A helical minibinder against a Haliea PRC-barrel protein

The starting design was a 76-residue helical minibinder that rested its second and fourth helices against a PRC-barrel domain-containing protein from Haliea. All structures and binding outcomes described here came from computation, and none was measured.

Target sequence: MRNLHGKESYKLQEGVDVDQGMPSSNLLGAQVYTADGVEIGVISELQIDPAAGIVRFACITRPERDAVLMPWAAMFRVKHKRGFVLTHRGEELLQQNKG

Starting binder: PTIVEFHIAVLGALPSGGYSEDILVQRIMNIAYELDVDDPAEIQKLINVLKRIRPKLSKLGKLSVRRAIEVLRAKQ

The two are predicted to dock like this:
């Protein structure tokens, strides 16, 4: 590979492939959208399994509605929106959460 | 290998690694939305792999993969 685009960036966080990593403070406040682009809320908290080292849920705060606990695997990051988009499963879970 | 060939290899390895369908779908959606490749033939290689994966998935997984393919086609 001619340009090792990820090599110099490793200085910021050793031992991790960091070209897609980010501080958790950037995840808090991230906007969450449906696939059609409708903003549903913002991530207010992450529920982490410390033994596994993974995020299990994001708490999504919604205006004038109850917050929803969304499984992490039910949404995916989109850099150009600087936020997250629900998978189809995520949208089904949202519809089931009437509050 | 190309970036697309790398992604194809990762997608092929995930089921044998014991990963859940949700994680496979999450990876597929992220790849489709984030892919920044100008070569339509490379994008088509990925679409073809997704078409082979899709029948193996649950109803919701199939719908997600259909959306991923639509997103990739729009980039061609």
């Amino acid at each position: 590979m001619r340009n090792l685009h990820g090599k110099e960036s490793y200085k910021l966080q050793e031992g991790v492939d960091v070209d897609q990593g980010m501080p958790s403070s950037n995840l808090l406040g991230a906007q969450v959208y449906t696939a059609d682009g409708v903003e549903i809320g913002v991530i207010s908290e992450l529920q982490i399994d410390p033994a596994a080292g993974i995020v299990r849920f994001a708490c999504i705060t919604r205006p004038e509605r109850d917050a929803v606990l969304m499984p992490w695997a039910a949404m995916f990051r989109v850099k150009h929106k600087r936020g997250f988009v629900l998978t189809h499963r995520g949208e089904e879970l949202l519809q089931q959460n009437k509050g | 290998p190309t970036i697309v060939e790398f992604h194809i290899a990762v997608l092929g390895a995930l089921p044998s690694g014991g990963y859940s369908e949700d994680i496979l779908v999450q990876r597929i959606m992220n790849i489709a939305y984030e892919l920044d490749v100008d070569d339509p033939a490379e994008i088509q290689k990925l679409i073809n792999v997704l078409k082979r994966i899709r029948p193996k998935l649950s109803k919701l997984g199939k719908l997600s993969v259909r959306r991923a393919i639509e997103v990739l086609r729009a980039k061609q």

Helix 2 lay along the target's Trp72 to Lys79, a stretch that includes a short strand. The binder's Gln26, Asn30 and Glu34 hydrogen-bonded to the backbone there, Met29 and Tyr33 covered target Phe76, and Asp22 formed a salt bridge with target Arg89. From helix 4, Leu60, Leu63 and Ser64 met the target helix carrying His88, Arg89 and Glu92.

1. The first candidate changed serine 64 to aspartate in helix 4, where the serine had hydrogen-bonded to the backbone of target His88. Computed binding went up sharply, and this became the best design so far. Asp64 kept that bond and also settled against target Thr87 and His88. A carboxylate probably suited this spot because the start of a helix tends to offer free backbone NH groups.

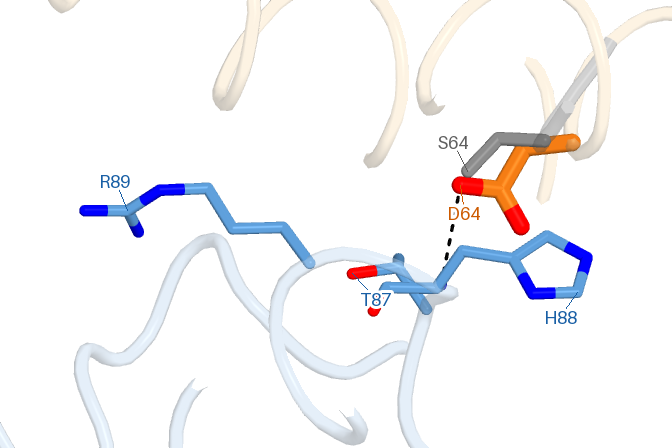
Serine 64 to aspartate beside target Thr87, His88 and Arg89, with the old side chain gray, the new one orange and target residues blue. In every panel, a dashed line is a polar contact in that particular model; the text goes by what most predictions agree on, which may be fewer bonds.

2. Methionine 29, which lay against target Phe76, was changed to arginine. This was predicted to impair binding severely and was dropped. Arg29 still reached Phe76, so the likely cost was placing a charge on a hydrophobic patch with no partner to make up for lost water.

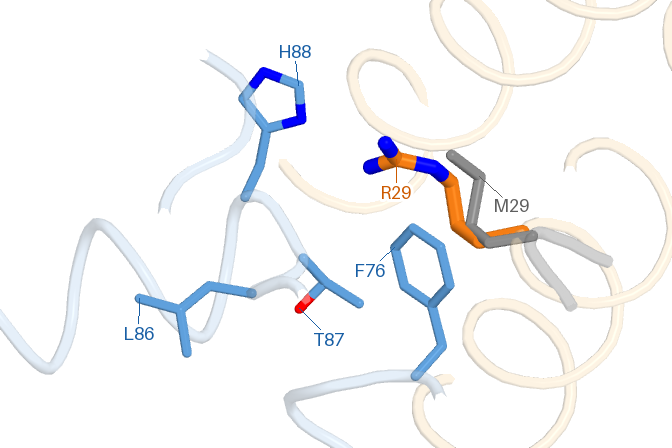
Methionine 29 to arginine, with target Phe76, Leu86, Thr87 and His88.

3. Leucine 63 to isoleucine altered a helix 4 residue that leaned on target His88. The mutation was predicted to be tolerated, with no gain, and Leu63 stayed. Isoleucine touched the same histidine, suggesting that either branching pattern could supply this contact.

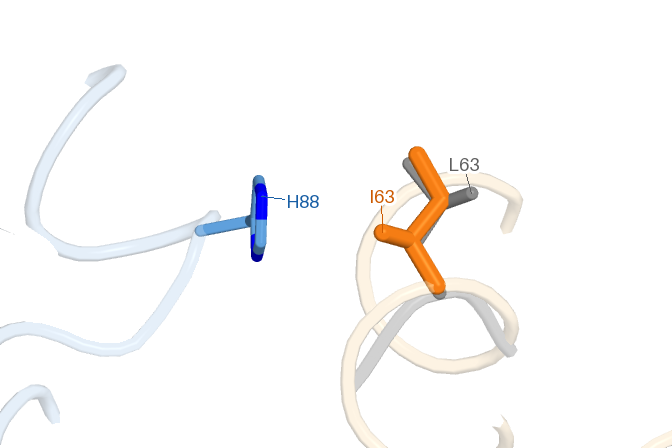
Leucine 63 to isoleucine next to target His88.

4. Aspartate 22 to tyrosine replaced the binder's salt-bridge partner for target Arg89. The candidate was expected to be a weaker binder and was set aside. Tyr22 touched target Ala73 and hydrogen-bonded to Arg89, but these contacts apparently did not compensate for the missing negative charge.

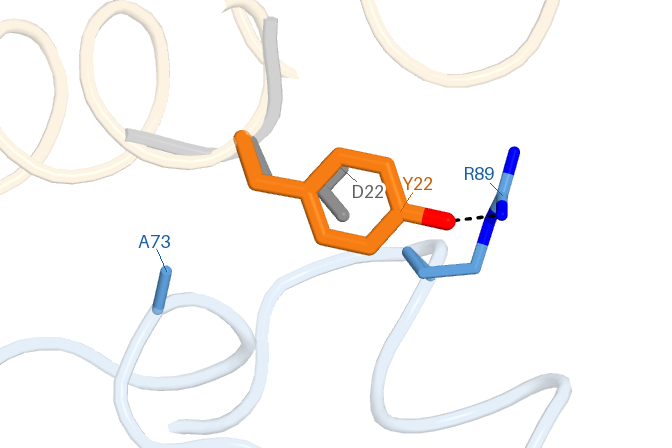
Aspartate 22 to tyrosine, with target Ala73 and Arg89.

5. In helix 1, histidine 7, which had no consistent contact with the target, was changed to phenylalanine. Computed binding stayed about level, and the histidine was retained. Phe7 found no lasting partner either, which probably explained the indifference.

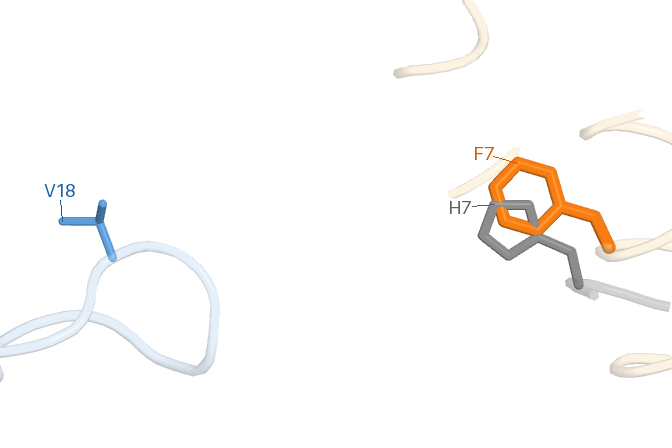
Histidine 7 to phenylalanine, shown with target Val18.

6. Glutamate 34 to asparagine shortened a helix 2 side chain that touched target Lys79 and bonded to its backbone. The mutation was predicted to improve binding and was carried forward alongside Asp64. Asn34 preserved those contacts and added a hydrogen bond to the backbone of target Arg77. An amide can both donate and accept, so it plausibly matched the strand edge better than a carboxylate, which only accepts.

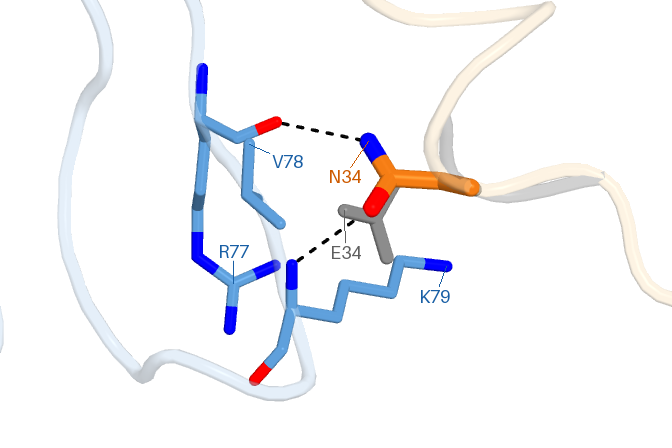
Glutamate 34 to asparagine by target Arg77, Val78 and Lys79, with the old binder laid onto the new pose.

7. This candidate combined phenylalanine 6 to methionine with glutamine 26 to threonine. Phe6 had touched target Val16, while Gln26 had bonded to the backbone of target Trp72 and Met75. Computed binding went down, and neither mutation was kept. Met6 made no stable contact, and Thr26 bonded to the backbone of target Ala73 instead. Threonine was probably too short to reach glutamine's partners, although either mutation could have caused the decline.

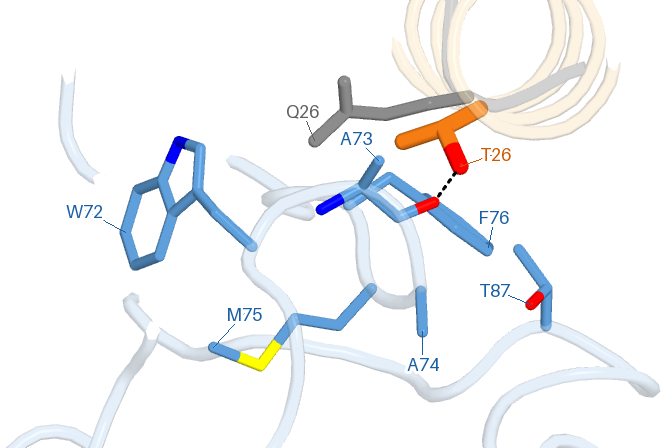
Glutamine 26 to threonine, with target Trp72 through Phe76 and Thr87.

8. Tyrosine 33 to histidine was paired with leucine 60 to valine. Tyr33 had covered target Phe76 and Val78, and Leu60 had spanned target His88, Arg89 and Glu92. The pair was predicted to be damaging and was discarded. Of those partners, His33 retained only Phe76 and Val60 only His88. Thinner packing by the smaller residues was a likely cause, but their effects could not be separated.

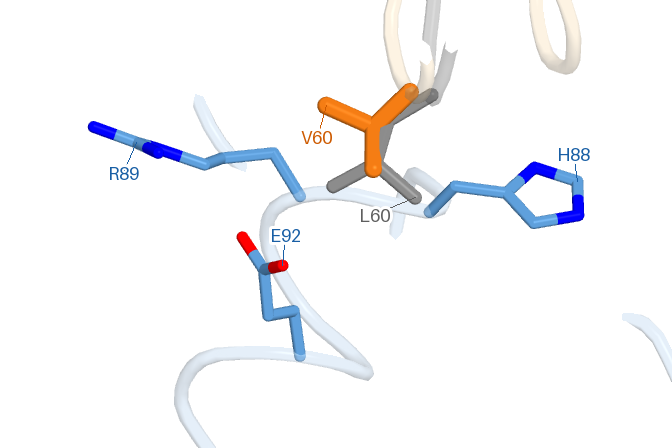
Leucine 60 to valine opposite target His88, Arg89 and Glu92.

9. Aspartate 22, by now only grazing target Ala73 and Arg89, was changed to leucine. This was predicted to impair binding, so the aspartate remained. Leu22 lay against Arg89, but the binder shifted and its Phe6 lost touch with target Val16. As with tyrosine, the result suggested that an acid near Arg89 was useful, even without a close salt bridge.

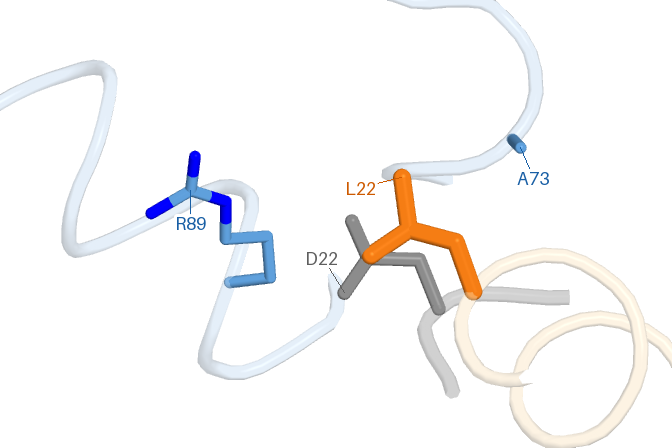
Aspartate 22 to leucine near target Ala73 and Arg89.

10. Asparagine 34 to tyrosine replaced the amide that bonded to the backbone of target Arg77 and Lys79. The candidate was expected to be a weaker binder, and Asn34 was kept. Tyr34 lay across target Arg77, Val78 and Lys79 and bonded to the Arg77 side chain, but the backbone bonds were gone. Those seemed to be worth more than the broader contact.

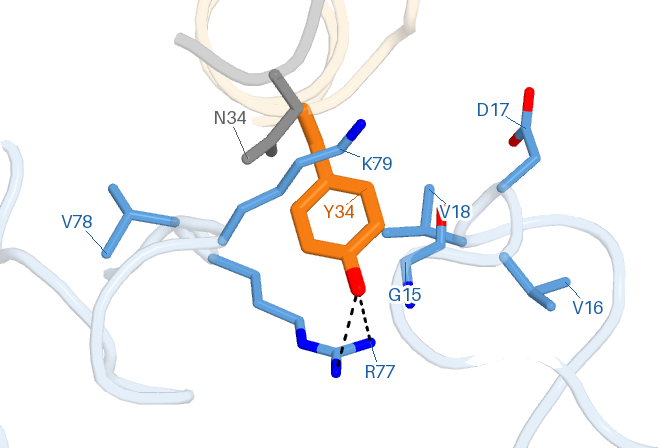
Asparagine 34 to tyrosine, with target Gly15 through Val18 and Arg77 through Lys79.

11. Arginine 67 in helix 4, which touched Ala35 in a target loop, was changed to isoleucine. Computed binding hardly moved, and the mutation was not adopted. Ile67 merely brushed target His88, implying that the loop contact had contributed little.

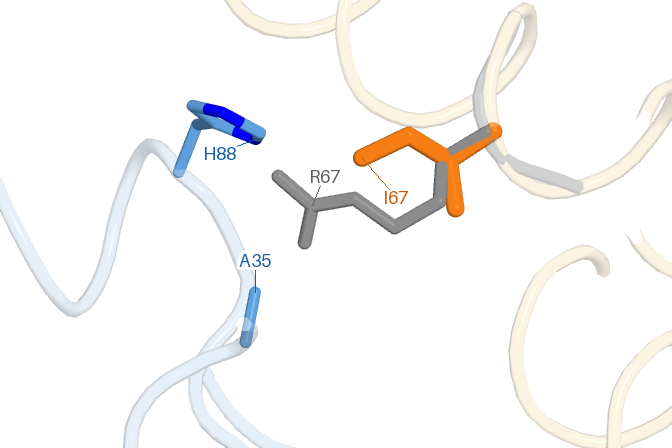
Arginine 67 to isoleucine, with target Ala35 and His88.

12. Methionine 29 to leucine revisited the residue resting on target Phe76. It was predicted to be tolerated, leaving the best design so far unchanged. Leu29 held the Phe76 contact and also reached target Thr87. Set beside the arginine result, this suggested that hydrophobic character mattered more here than exact shape.

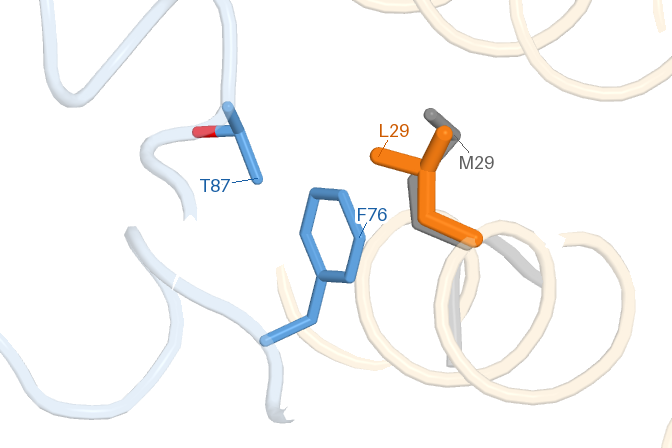
Methionine 29 to leucine beside target Phe76 and Thr87.

13. Isoleucine 23 to threonine came together with asparagine 30 to glutamate. Ile23 had just skimmed target Ala73, and Asn30 had bonded to the backbone of target Arg77. The combination was predicted to be advantageous, and both mutations joined the best design so far. Thr23 remained marginal, while Glu30 gave up the backbone bond and sat near target Asp19, a like charge. The contacts did not explain the gain, and neither mutation could be credited alone.

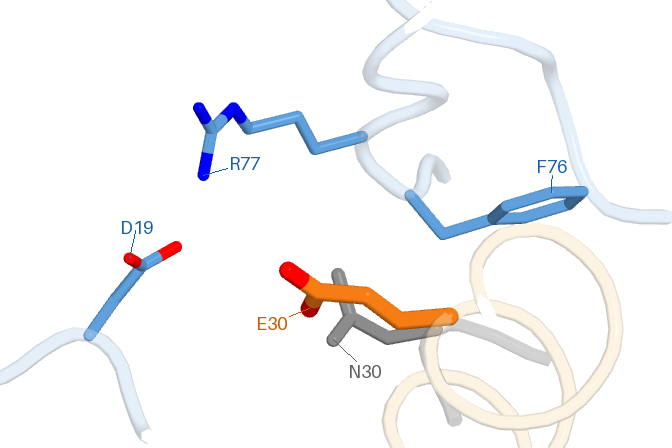
Asparagine 30 to glutamate, with target Asp19, Phe76 and Arg77.

14. Aspartate 64 was changed to leucine. At this stage the aspartate nestled against target Thr87 and His88, bonding to both the backbone and the side chain of the histidine. Computed binding fell steeply, and Asp64 stayed. The candidate could not be placed reliably on the target. Leucine's side chain cannot form hydrogen bonds, so the mutation probably removed a polar anchor that serine had partly supplied.

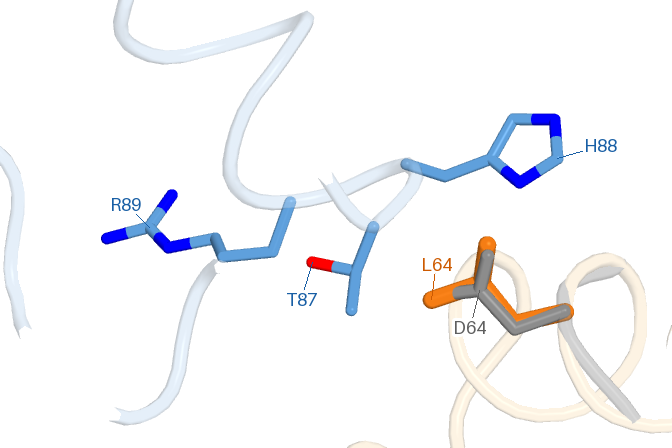
Aspartate 64 to leucine by target Thr87, His88 and Arg89, with the variant laid onto the earlier design's pose.

15. Leucine 60 to phenylalanine enlarged the residue lying across target His88, Arg89 and Glu92. The candidate was expected to bind about equally well and was not taken forward. Phe60 contacted His88 and Glu92, so this surface appeared to have room for a ring without rewarding it.

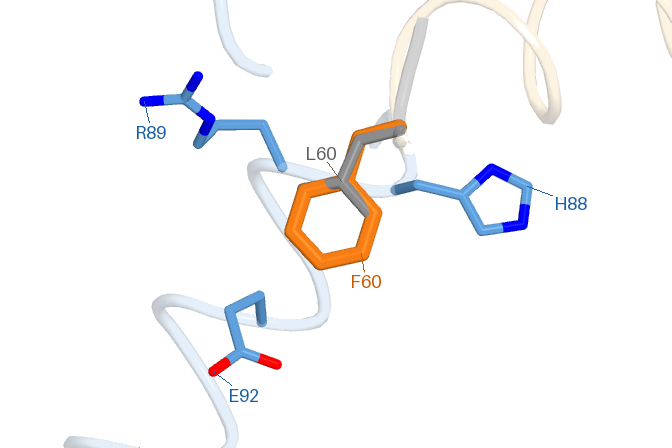
Leucine 60 to phenylalanine, with target His88, Arg89 and Glu92.

16. Glutamine 26 was changed to leucine. Besides bonding to the backbone of target Trp72 and Met75, the glutamine had fitted against target Trp72, Ala73 and Phe76. The mutation was predicted to be highly damaging and was rejected. Leu26 still touched Ala73, Met75 and Phe76 but made no hydrogen bonds to them. It likely covered polar backbone groups while leaving them unsatisfied.

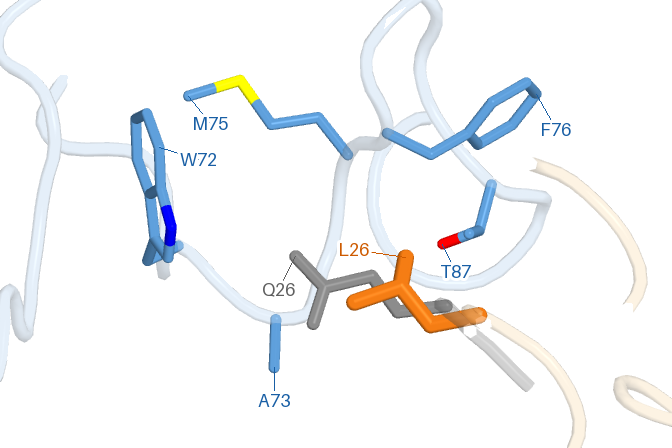
Glutamine 26 to leucine among target Trp72, Ala73, Met75, Phe76 and Thr87.

17. Aspartate 22 to glutamate lengthened a side chain in only glancing contact with target Ala73 and Arg89. Computed binding was essentially unchanged, and Asp22 was retained. Glu22 formed a salt bridge with Arg89. Since either acid served while tyrosine and leucine fell short, the charge seemed more important than close pairing.

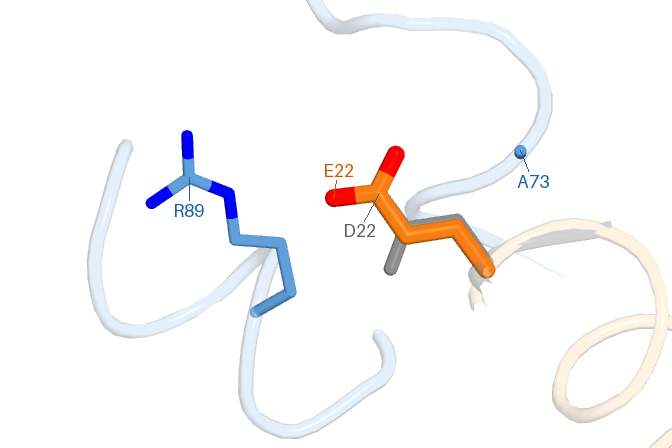
Aspartate 22 to glutamate, with target Ala73 and Arg89.

18. Leucine 60, in contact with target His88, Arg89 and Glu92, was changed to methionine. The effect on binding was predicted to be neutral, so the leucine stayed. Met60 reached the same residues, consistent with a site that accepted various sizeable hydrophobic side chains.

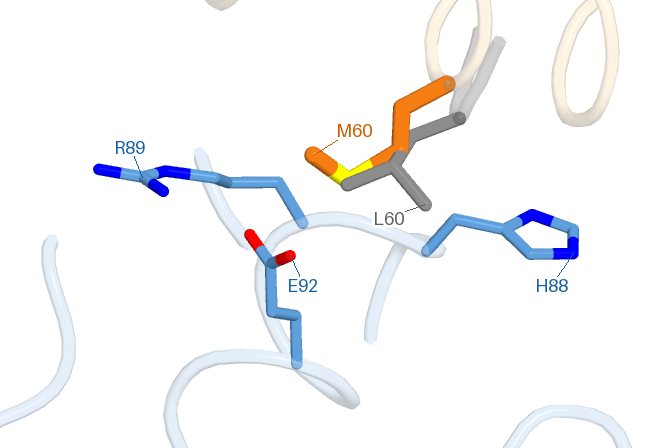
Leucine 60 to methionine facing target His88, Arg89 and Glu92.

19. Leucine 60 to glycine was combined with aspartate 64 to leucine. Leu60 had rested on target His88, Arg89 and Glu92, and Asp64 had touched target Thr87 and bonded to His88. The candidate was expected to be a far weaker binder and was dropped. No dependable bound arrangement emerged. Leu64 had caused a large predicted loss by itself, so the glycine's share remained unknown.

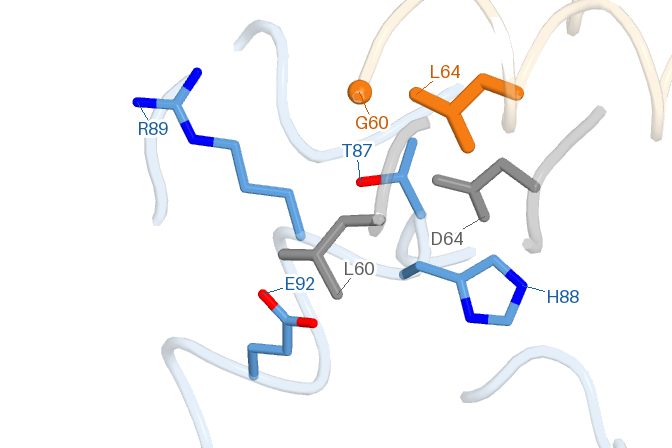
Aspartate 64 to leucine and leucine 60 to glycine, with target Thr87, His88, Arg89 and Glu92.

The best design overall was candidate 13, which carried serine 64 to aspartate, glutamate 34 to asparagine, isoleucine 23 to threonine and asparagine 30 to glutamate. It was expected to be a much stronger binder than the start, and its interface was modelled with confidence.

Final binder: PTIVEFHIAVLGALPSGGYSEDTLVQRIMEIAYNLDVDDPAEIQKLINVLKRIRPKLSKLGKLDVRRAIEVLRAKQ

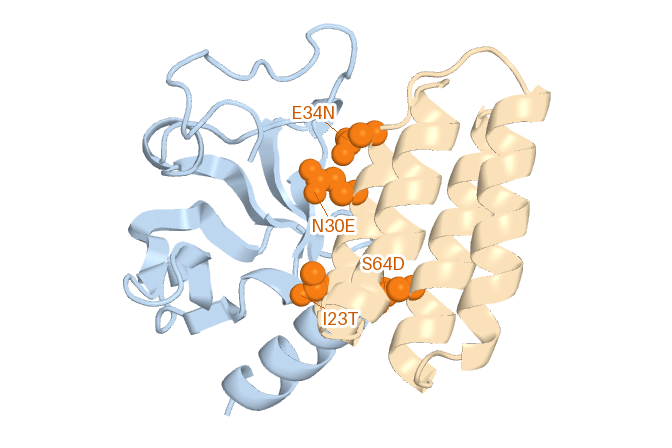
The whole final complex, with the target pale blue, the binder pale orange and the side chains that differ from the start as orange spheres.

Taken together, the predictions favored a binder that met this target's exposed backbone with polar side chains of suitable length. These were aspartate at 64 for target His88, glutamine at 26 for target Trp72 and Met75, and asparagine at 34 for target Arg77 and Lys79. Around them, the predictions favored hydrophobic cover: methionine or leucine at 29 over target Phe76, leucine, methionine or phenylalanine at 60, and leucine or isoleucine at 63 against target His88. Either acid suited position 22 near target Arg89. The binder's Tyr33, Thr23 and Glu30 were supported only by paired mutations, while positions 7 and 67 were indifferent to the changes tried.

The changes to avoid, by the same predictions, were above all leucine in place of the hydrogen-bonding residues at 26 or 64, and arginine at 29. Tyrosine at 34, an uncharged residue at 22, and shrinking 33 and 60 together carried smaller but clear computed costs.